# Fitting an antibody Fv to ApaG

This site on the bacterial protein ApaG, from Pseudomonadota, poses a mixed chemical problem. A short helix presents a proline and two glutamines, neighboring strands offer valines and a tyrosine, and the loops carry charges. A binder must cover the nonpolar surface without leaving buried polar groups unpartnered.

The target: MTVTNSKIPEIEIVTVTDYVPQQSDPKNKRFVFYYTITIRNHSPIACQLMSRHWVIIDANRKVEEIYGEGVIGEQPVIAPGGEYQYSSGAVLETEIGTMEGRYFMIVSDASTTDEFEIPIPKFTLTVPRVLH

The starting Fv: VH: QVQLVQSGAEVKKPGASVKVSCKASGYTFTDHFINWVRQAPGQGLEWMGWINPDDDYTDYAQKVQGRVTMTADTSTSTAYMDLRSLRSDDTAVYYCARQINSYSSTAFDVWGQGTTVTVSS VL: DIVMTQTPLSLSVTPGQPASISCKSSQSLENFFGNKLLYWYLQKPGQPPQLLIYEADKRASGVPDRFSGSGSGTDFTLKISRVEAEDVGIYYCMQFSPHSYTFGQGTKVEIK

In silico complex, binder last:
């Protein structure tokens, strides 16, 4: 049984992906995907996104890990009841793969700073197929 | 020399269909997307969609979704645009255009001469 | 869809003088890999469009160096350093996004 830690602010992560055939080159194993992440703060406390960790796995089991400060050059503060949305991209050598990871966040307070991690649930990057 | 040559002008009544052809030469047909762009009289350019001749993947502009079918015949290096349920506001010059096959660029580098489609009662 | 706005819509230029055309988008046209997805086309009278500038500032093959593009983010400019009679026509900017290509309204360039 998973025990919910009531100390961690309630943060919702929503992901949307899109395959970009115009920038892809399948003959050279280049598959370009865009993704949009929406981060919703359902807690009464402002939270700041400090850094990210991504694990990207393609269909050949090739693993890429990315660690970095912020997202798209920002460390946003997400107000209580607020949200933050950003988009970025990934390039795979296969038609399908997955992304998952974590955001490392802090509670924004002038007197204290509590650090916590928010998991980014695994999502699929895939070339869509259309029946002819 | 890279060239796109389109079929001749068409006069149609509302409710009919039109199929415009675009024959490619001077390059490997399956290496480049074909885009379709139209221009109503006195108006600007409007993108309609693309086809990838290598796998027949298509994407259509929302305004024409459901009324258009784009196909490609690799044996003749010819792309086709079939527009159905024609309306008077479909009167336009229809262009095919080759897309640059570059990771960083999706420009249309070669255009057909255009096909005038007139929809009138 | 991204809205593309060109100014001016019409330009009357004395031969040999410069011309400048603005194109503004409702969203940034820089992709997540740093590419500028903005293109310029010229449609001469009675002809199909032809590519002038790709990736905001790169001249297509055969385009004279009097044509230059610049800009980033949402603001882009096409300049003609010395307008010639052959430059008459309608200039369009175009953006690329995964499911949409959008053209500006066009700028008609005429010689006085």
């Amino acid at each position: 049984m998973t025990v919910t830690n009531s100390k961690i602010p309630e943060i919702e992560i929503v992901t949307v992906t899109d395959y970009v055939p115009q920038q892809s080159d399948p003959k050279n194993k280049r598959f370009v995907f865009y993704y949009t992440i929406t981060i919703r703060n359902h807690s009464p406390i402002a939270c700041q996104l400090m850094s990210r960790h991504w694990v990207i796995i393609d269909a050949n089991r090739k693993v890429e890990e990315i660690y970095g400060e912020g997202v798209i050059g920002e460390q946003p503060v997400i107000a209580p009841g607020g949200e933050y949305q950003y988009s970025s991209g990934a390039v795979l050598e296969t038609e399908i793969g997955t992304m998952e990871g974590r955001y490392f966040m802090i509670v924004s307070d002038a007197s204290t700073t509590d650090e916590f991690e928010i998991p980014i649930p695994k999502f699929t990057l895939t070339v869509p197929r259309v029946l002819h | 020399q890279v060239q796109l040559v389109q079929s001749g002008a068409e006069v149609k009544k509302p409710g009919a269909s039109v199929k415009v052809s675009c024959k490619a030469s001077g390059y490997t047909f399956t290496d480049h997307f074909i885009n379709w762009v139209r221009q109503a009289p006195g108006q600007g350019l409007e993108w309609m969609g693309w086809i990838n001749p290598d796998d027949d993947y298509t994407d259509y502009a929302q305004k024409v979704q459901g009324r258009v079918t784009m196909t490609a015949d690799t044996s003749t290096s010819t792309a086709y645009m079939d527009l159905r349920s024609l309306r008077s506001d479909d009167t336009a010059v229809y262009y095919c255009a080759r897309q640059i096959n570059s990771y960083s660029s999706t420009a249309f580098d070669v255009w057909g001469q255009g096909t005038t489609v007139t929809v009138s009662s | 869809d991204i809205v593309m706005t060109q100014t001016p819509l019409s330009l009357s230029v004395t031969p040999g003088q410069p011309a400048s055309i603005s194109c503004k988008s409702s969203q940034s046209l820089e992709n997540f890999f740093g590419n500028k997805l903005l293109y310029w086309y010229l449609q001469k009278p009675g002809q199909p469009p032809q590519l002038l500038i790709y990736e905001a500032d790169k001249r297509a093959s055969g385009v004279p160096d009097r044509f230059s593009g610049s800009g980033s983010g949402t603001d882009f400019t096409l300049k003609i350093s010395r307008v010639e009679a052959e430059d008459v026509g309608i200039y369009y900017c175009m953006q690329f996004s995964p499911h949409s290509y959008t053209f500006g309204q066009g700028t008609k360039v005429e010689i006085k």

Binder residues are labelled VH or VL and numbered sequentially along each chain, not by an antibody convention. All structures and binding changes here are computed predictions, not measurements.

## VL p.Phe33Leu

VL Phe33, in CDR-L1, rests against target Val32 and Val91. The p.Phe33Leu form is predicted to grip the target far more tightly and becomes the best design so far. Leucine keeps the Val91 contact, VL Phe32 takes over target Val32, and VL Asn31 gains hydrogen bonds to target Gln23 and Tyr34. The smaller side chain probably lets its neighbors settle closer.

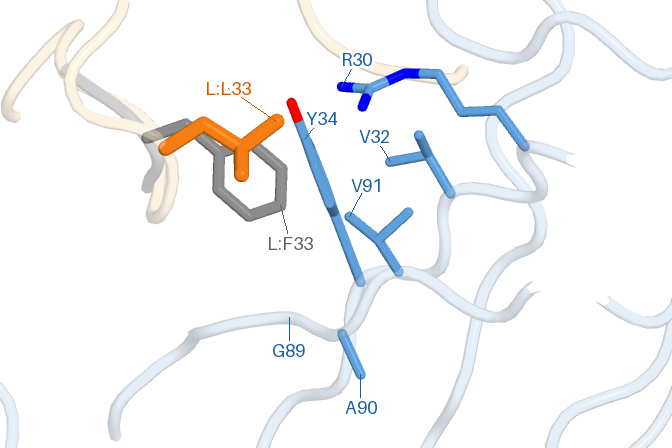
VL p.Phe33Leu is shown with the old side chain gray, the new one orange, and target residues, including Val32 and Val91, blue. The close-ups each come from a single predicted structure, whose polar contacts are dashed; the text counts only contacts that most of the models share.

## VH p.Tyr57Phe / VL p.Asn31Asp

VH Tyr57, in CDR-H2, touches target Val130, while VL Asn31 hydrogen-bonds to target Gln23 and Tyr34. When both replacements are introduced, predicted binding improves, and both are carried forward. The phenylalanine meets target His132, and the aspartate keeps the Gln23 bond while lying against Tyr34. Neither can be credited separately here.

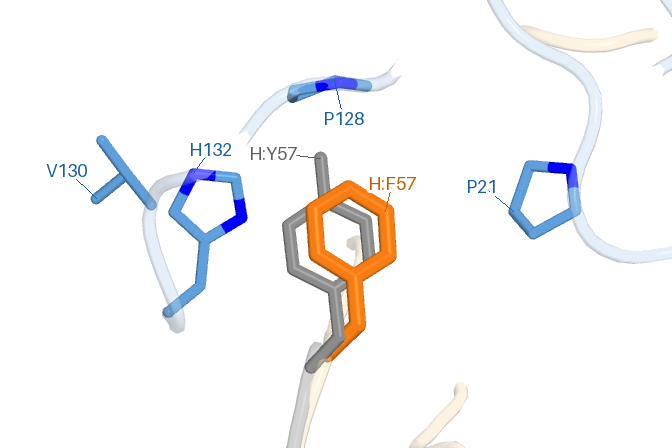
VH p.Tyr57Phe is shown with target Pro21, Pro128, Val130 and His132.

## VH p.Asp55Gly

VH Asp55, in CDR-H2, has no lasting contact with the target. Predicted binding, given p.Asp55Gly, drops, so aspartate stays. Glycine makes no lasting contact either. The contacts do not explain the loss, though glycine may loosen the loop.

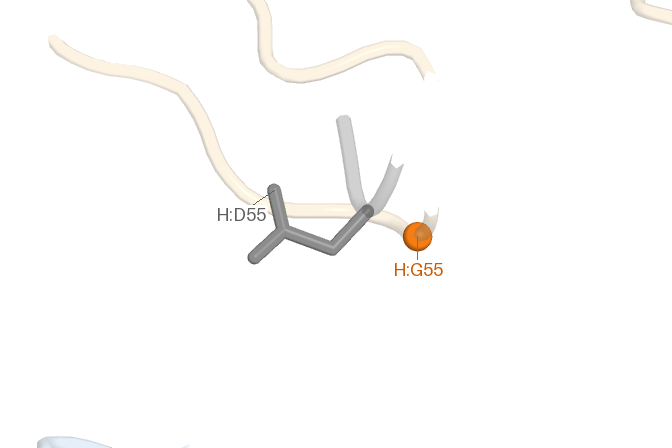
VH p.Asp55Gly is shown with no target residue near enough to draw.

## VH p.Tyr103Thr / VH p.Thr106Gln

In CDR-H3, VH Tyr103 hydrogen-bonds to target Asp25 and leans on Arg30, while VH Thr106 touches target Gln22. Consider threonine at 103 with glutamine at 106, a pair that improves predicted binding and joins the best design so far. The new threonine touches target Gln23 and Arg30, and the glutamine stays against Gln22. Some contacts elsewhere lapse, including VL Leu33 with target Val91, so a better fit around the helix may outweigh them.

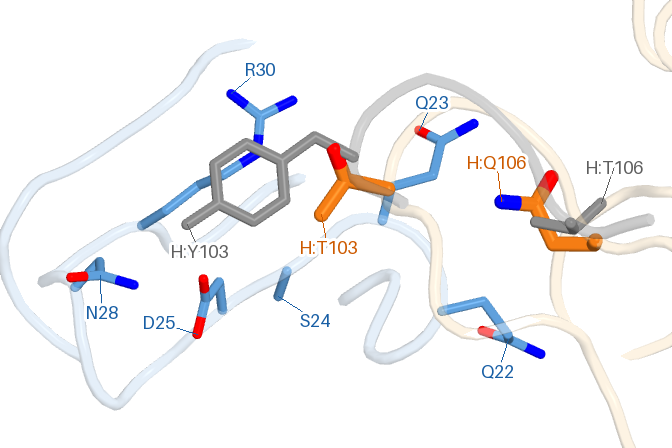
VH p.Tyr103Thr / VH p.Thr106Gln is shown with target Gln22, Gln23, Asp25 and Arg30.

## VH p.Phe57Leu

VH Phe57 now lies against target Val130. The p.Phe57Leu form is predicted to grip about as tightly, and is not adopted. Leucine touches target Pro21 instead, suggesting that another nonpolar contact can stand in for the ring's.

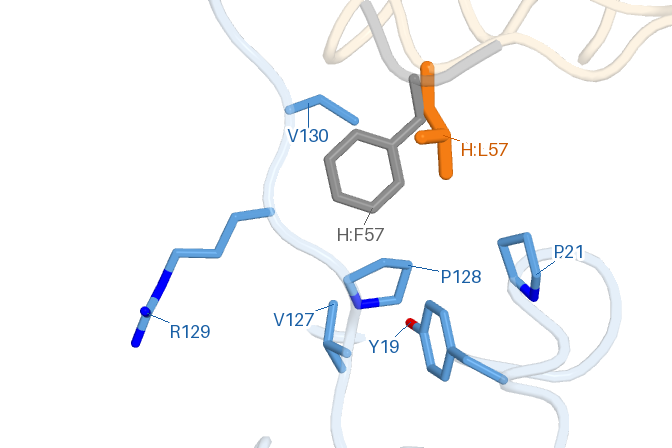
VH p.Phe57Leu is shown with target Pro21, Pro128 and Val130.

## VL p.Phe32Leu / VL p.Tyr101Glu

VL Phe32 covers target Val32, Tyr34 and Ser88 through Val91, while VL Tyr101, in CDR-L3, hydrogen-bonds to target Gln22. When both are replaced, predicted binding declines sharply, and the variant is set aside. The binder shifts, bringing leucine to target Ile106, Thr113 and Asp114, and glutamate finds no stable partner. Losing the broad ring may unseat CDR-L1, but the added charge could also contribute.

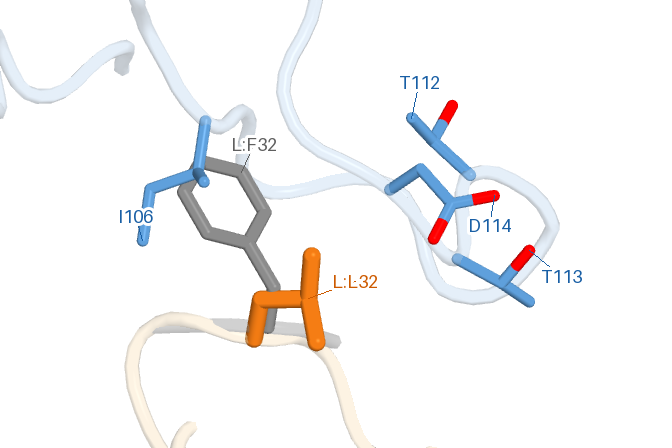
VL p.Phe32Leu is shown near target Ile106, Thr113 and Asp114, with the old binder overlaid on the new pose.

## VL p.Tyr101Asn

Here VL Tyr101, the hydrogen-bond partner of target Gln22, changes alone. Predicted binding, given p.Tyr101Asn, stays about level, and tyrosine is retained. Asparagine makes no lasting contact, so that hydrogen bond appears dispensable.

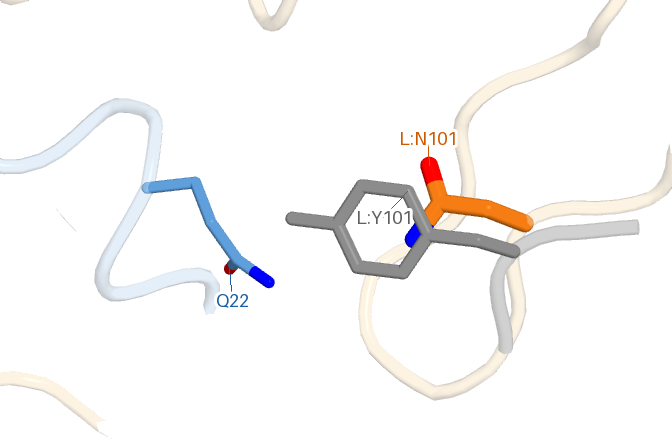
VL p.Tyr101Asn is shown with target Gln22.

## VH p.Phe33Tyr

VH Phe33, in CDR-H1, sits against target Pro21 and Gln22. Consider p.Phe33Tyr, which leaves predicted binding essentially alone and is not kept. Tyrosine preserves both contacts and hydrogen-bonds to the Pro21 backbone. That bond may only repay the cost of stripping water from the hydroxyl.

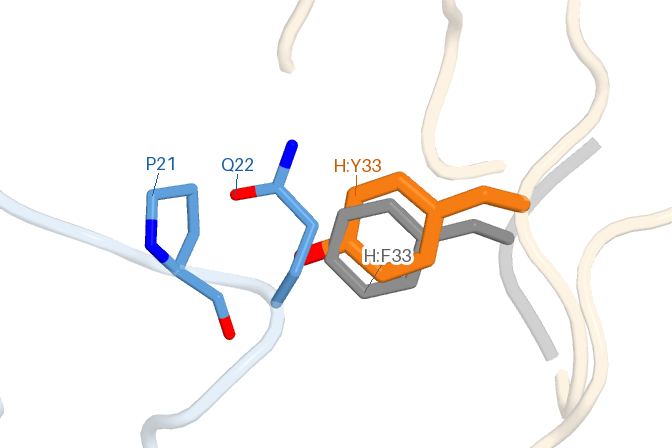
VH p.Phe33Tyr is shown with target Pro21 and Gln22.

## VH p.Phe57Glu / VL p.Tyr101Lys

VH Phe57 touches target Val130, and VL Tyr101 bonds to target Gln22. The form with glutamate and lysine is predicted to grip less tightly and is discarded. Glutamate only grazes target Pro21, as lysine does Gln22. Charges without partners plausibly suit this surface poorly, though their separate effects are unknown.

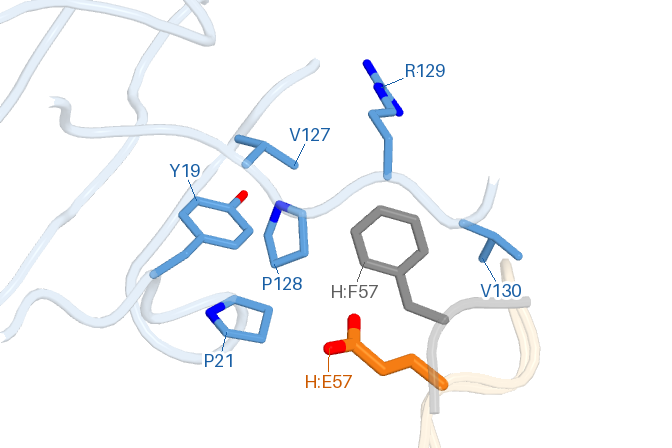
VH p.Phe57Glu is shown with target Pro21, Arg129 and Val130.

## VH p.Asp56Met / VH p.Gln106His

VH Asp56 has no regular target partner, whereas VH Gln106 touches target Gln22. When methionine and histidine are introduced, predicted binding declines steeply, and neither is kept. Methionine remains unengaged, histidine touches target Gln22 and Gln23, and VH Thr103 loses target Gln23. The ring may crowd CDR-H3, but an effect of methionine cannot be excluded.

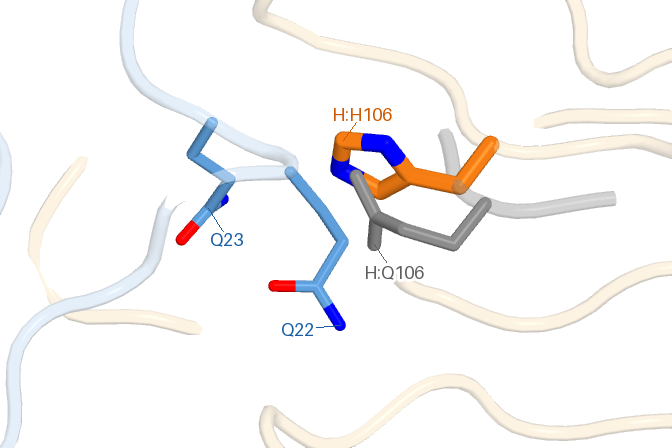
VH p.Gln106His is shown with target Gln22 and Gln23.

## VH p.Phe33Leu / VH p.Thr103Leu

VH Phe33 covers target Pro21 and Gln22, and VH Thr103 meets target Gln23 and Arg30. Predicted binding, given leucine at both positions, drops, so the pair is rejected. VH Leu33 merely brushes target Gln22, VH Leu103 keeps only target Arg30, and VH Asp54 loses its salt bridge to target Lys27. Both leucines cover less of the helix, so either could be responsible.

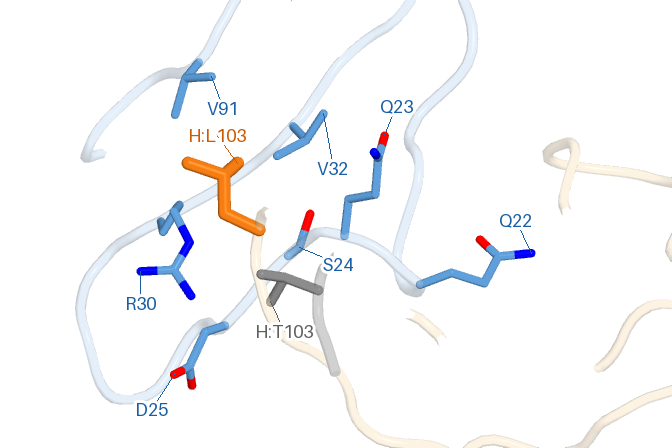
VH p.Thr103Leu is shown with target Gln23, Asp25 and Arg30.

## VH p.Gln106Asn

VH Gln106 lies along target Gln22. Consider p.Gln106Asn, which shortens the side chain by one methylene and worsens predicted binding, so glutamine stays. Asparagine still touches target Gln22, but VH Thr103 loses target Gln23, VH Phe57 loses target Val130, and the salt bridges rearrange. Glutamine's reach probably helps position the surrounding loops.

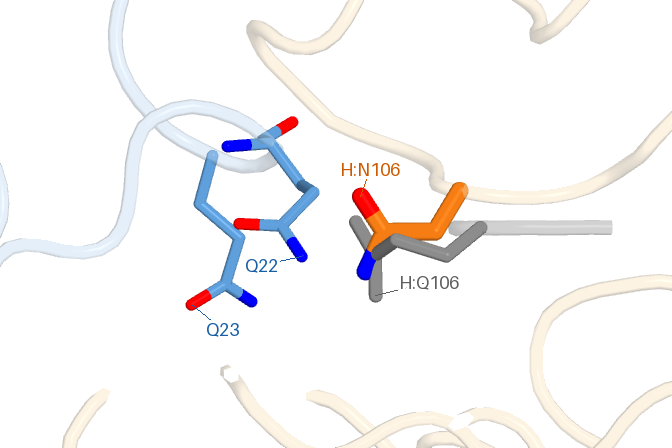
VH p.Gln106Asn is shown with target Gln22 and Gln23.

## VL p.Asp31Asn

VL Asp31 hydrogen-bonds to target Gln23 and Tyr34. The p.Asp31Asn form is expected to grip about as tightly, and aspartate remains. Asparagine makes both bonds, so the charge seems unnecessary. This hints that VH p.Tyr57Phe supplies the earlier joint gain, although CDR-H3 differs between the two comparisons.

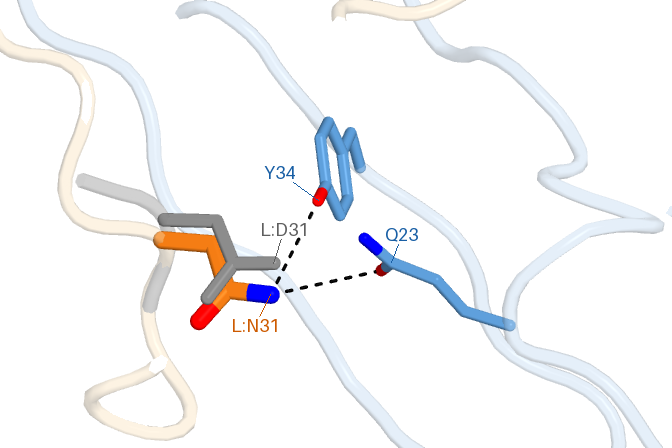
VL p.Asp31Asn is shown with target Gln23 and Tyr34.

## VH p.Phe33Asn / VL p.Phe32Tyr

VH Phe33 rests on target Pro21 and Gln22, and VL Phe32 spans the target's strands. When both replacements are introduced, predicted binding declines greatly, and the phenylalanines stay. Asparagine scarcely reaches target Gln22, while tyrosine keeps target Tyr34, Ser88 and Gly89 but loses Val32, Ala90 and Val91. Added polarity may cost nonpolar contact at either position.

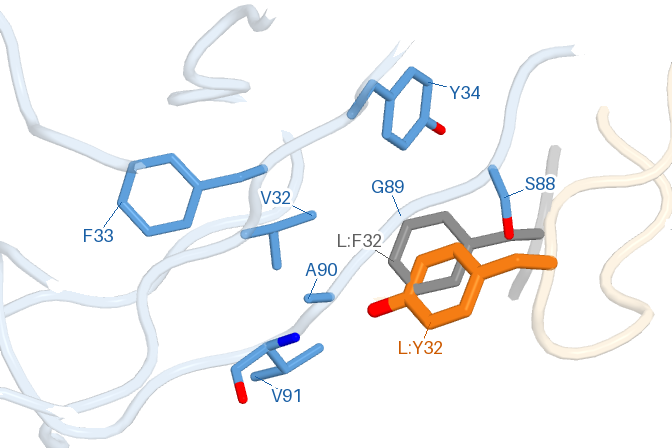
VL p.Phe32Tyr is shown with target Val32, Tyr34 and Ser88 through Val91.

## VH p.Thr103Tyr / VH p.Gln106Asn

VH Thr103 touches target Gln23 and Arg30, and VH Gln106 touches target Gln22. Modelled binding, given tyrosine and asparagine, drops sharply, and neither is adopted. Tyrosine lies on target Asp25 and Arg30, while asparagine stays against Gln22. The loss exceeds that of p.Gln106Asn alone, suggesting that the bulky tyrosine adds its own cost.

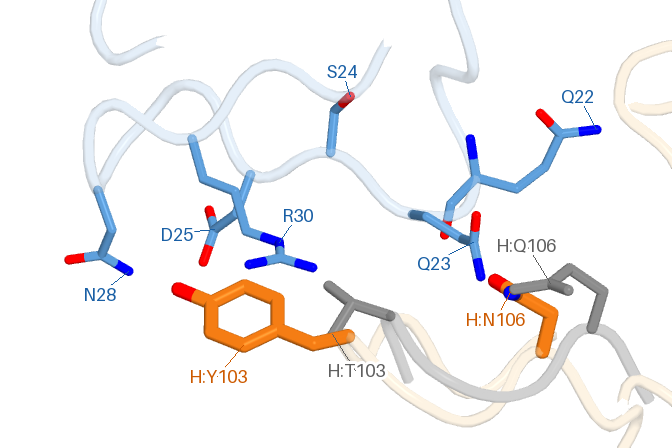
VH p.Thr103Tyr / VH p.Gln106Asn is shown with target Gln22, Gln23, Asp25 and Arg30.

## VH p.Thr103Pro / VL p.Tyr101Ala

VH Thr103 contacts target Gln23 and Arg30, and VL Tyr101 bonds to target Gln22. Consider proline and alanine in their places, which greatly worsen predicted binding and are set aside. Proline keeps only target Arg30, and alanine has no stable contact. Proline may distort CDR-H3, though alanine might also unsettle CDR-L3, where VL Phe96 and Pro98 lose contacts.

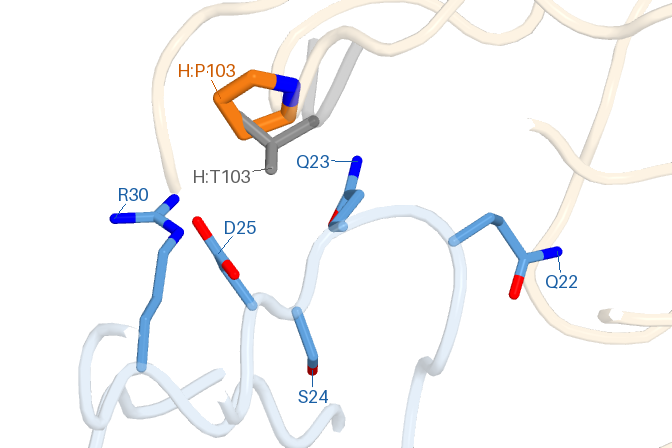
VH p.Thr103Pro is shown with target Gln23, Asp25 and Arg30.

## VH p.Phe57Glu / VH p.Thr103Tyr

VH Phe57 meets target Val130, and VH Thr103 meets target Gln23 and Arg30. The form with glutamate and tyrosine is predicted to grip less tightly and is not kept. Glutamate finds no lasting partner, while VH Tyr103 touches target Arg30 and forms a backbone hydrogen bond with Gln23. VL Asp31 also loses target Tyr34. Either lost nonpolar contact or added bulk could account for the decline.

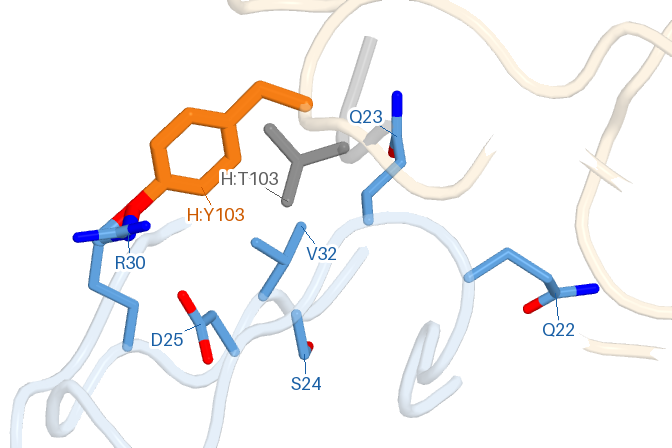
VH p.Thr103Tyr is shown with target Gln23, Asp25 and Arg30.

## What ApaG wants from a binder

The best design overall carries VH p.Tyr57Phe / p.Tyr103Thr / p.Thr106Gln and VL p.Asn31Asp / p.Phe33Leu, and is predicted to bind far better than the start.

Its sequence: VH: QVQLVQSGAEVKKPGASVKVSCKASGYTFTDHFINWVRQAPGQGLEWMGWINPDDDFTDYAQKVQGRVTMTADTSTSTAYMDLRSLRSDDTAVYYCARQINSTSSQAFDVWGQGTTVTVSS VL: DIVMTQTPLSLSVTPGQPASISCKSSQSLEDFLGNKLLYWYLQKPGQPPQLLIYEADKRASGVPDRFSGSGSGTDFTLKISRVEAEDVGIYYCMQFSPHSYTFGQGTKVEIK

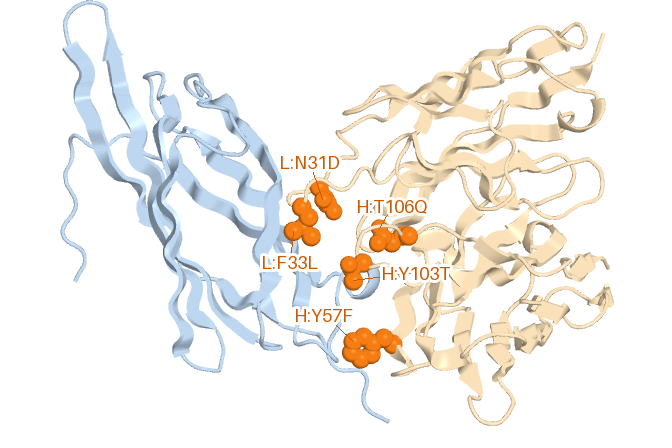
The final complex is shown with the target pale blue, the binder pale orange, and side chains that differ from the start as orange spheres.

The predictions favor aromatic cover on two surfaces. Phenylalanine or tyrosine at VH 33 lies with VH Trp50 over target Pro21 and Gln22, while VL Phe32 spans the strands, with leucine preferred to a second ring at VL 33. Around the target's glutamines, they favor compact threonine at VH 103, glutamine at VH 106, and aspartate or asparagine for hydrogen bonding at VL 31. VH 57 accepts nonpolar phenylalanine or leucine, and VL 101 accepts tyrosine or asparagine. VH Asp54 and VL Phe96, Pro98 and His99 also contact the target but, like VH Trp50, are not varied.

The predictions argue against glycine at VH 55, asparagine at VH 106 and probably tyrosine at VH 103. Less certainly, because these changes appear only in pairs, they disfavor removing the ring at VH 33, replacing VL Phe32, proline or leucine at VH 103, histidine at VH 106, and charges at VH 57 or VL 101.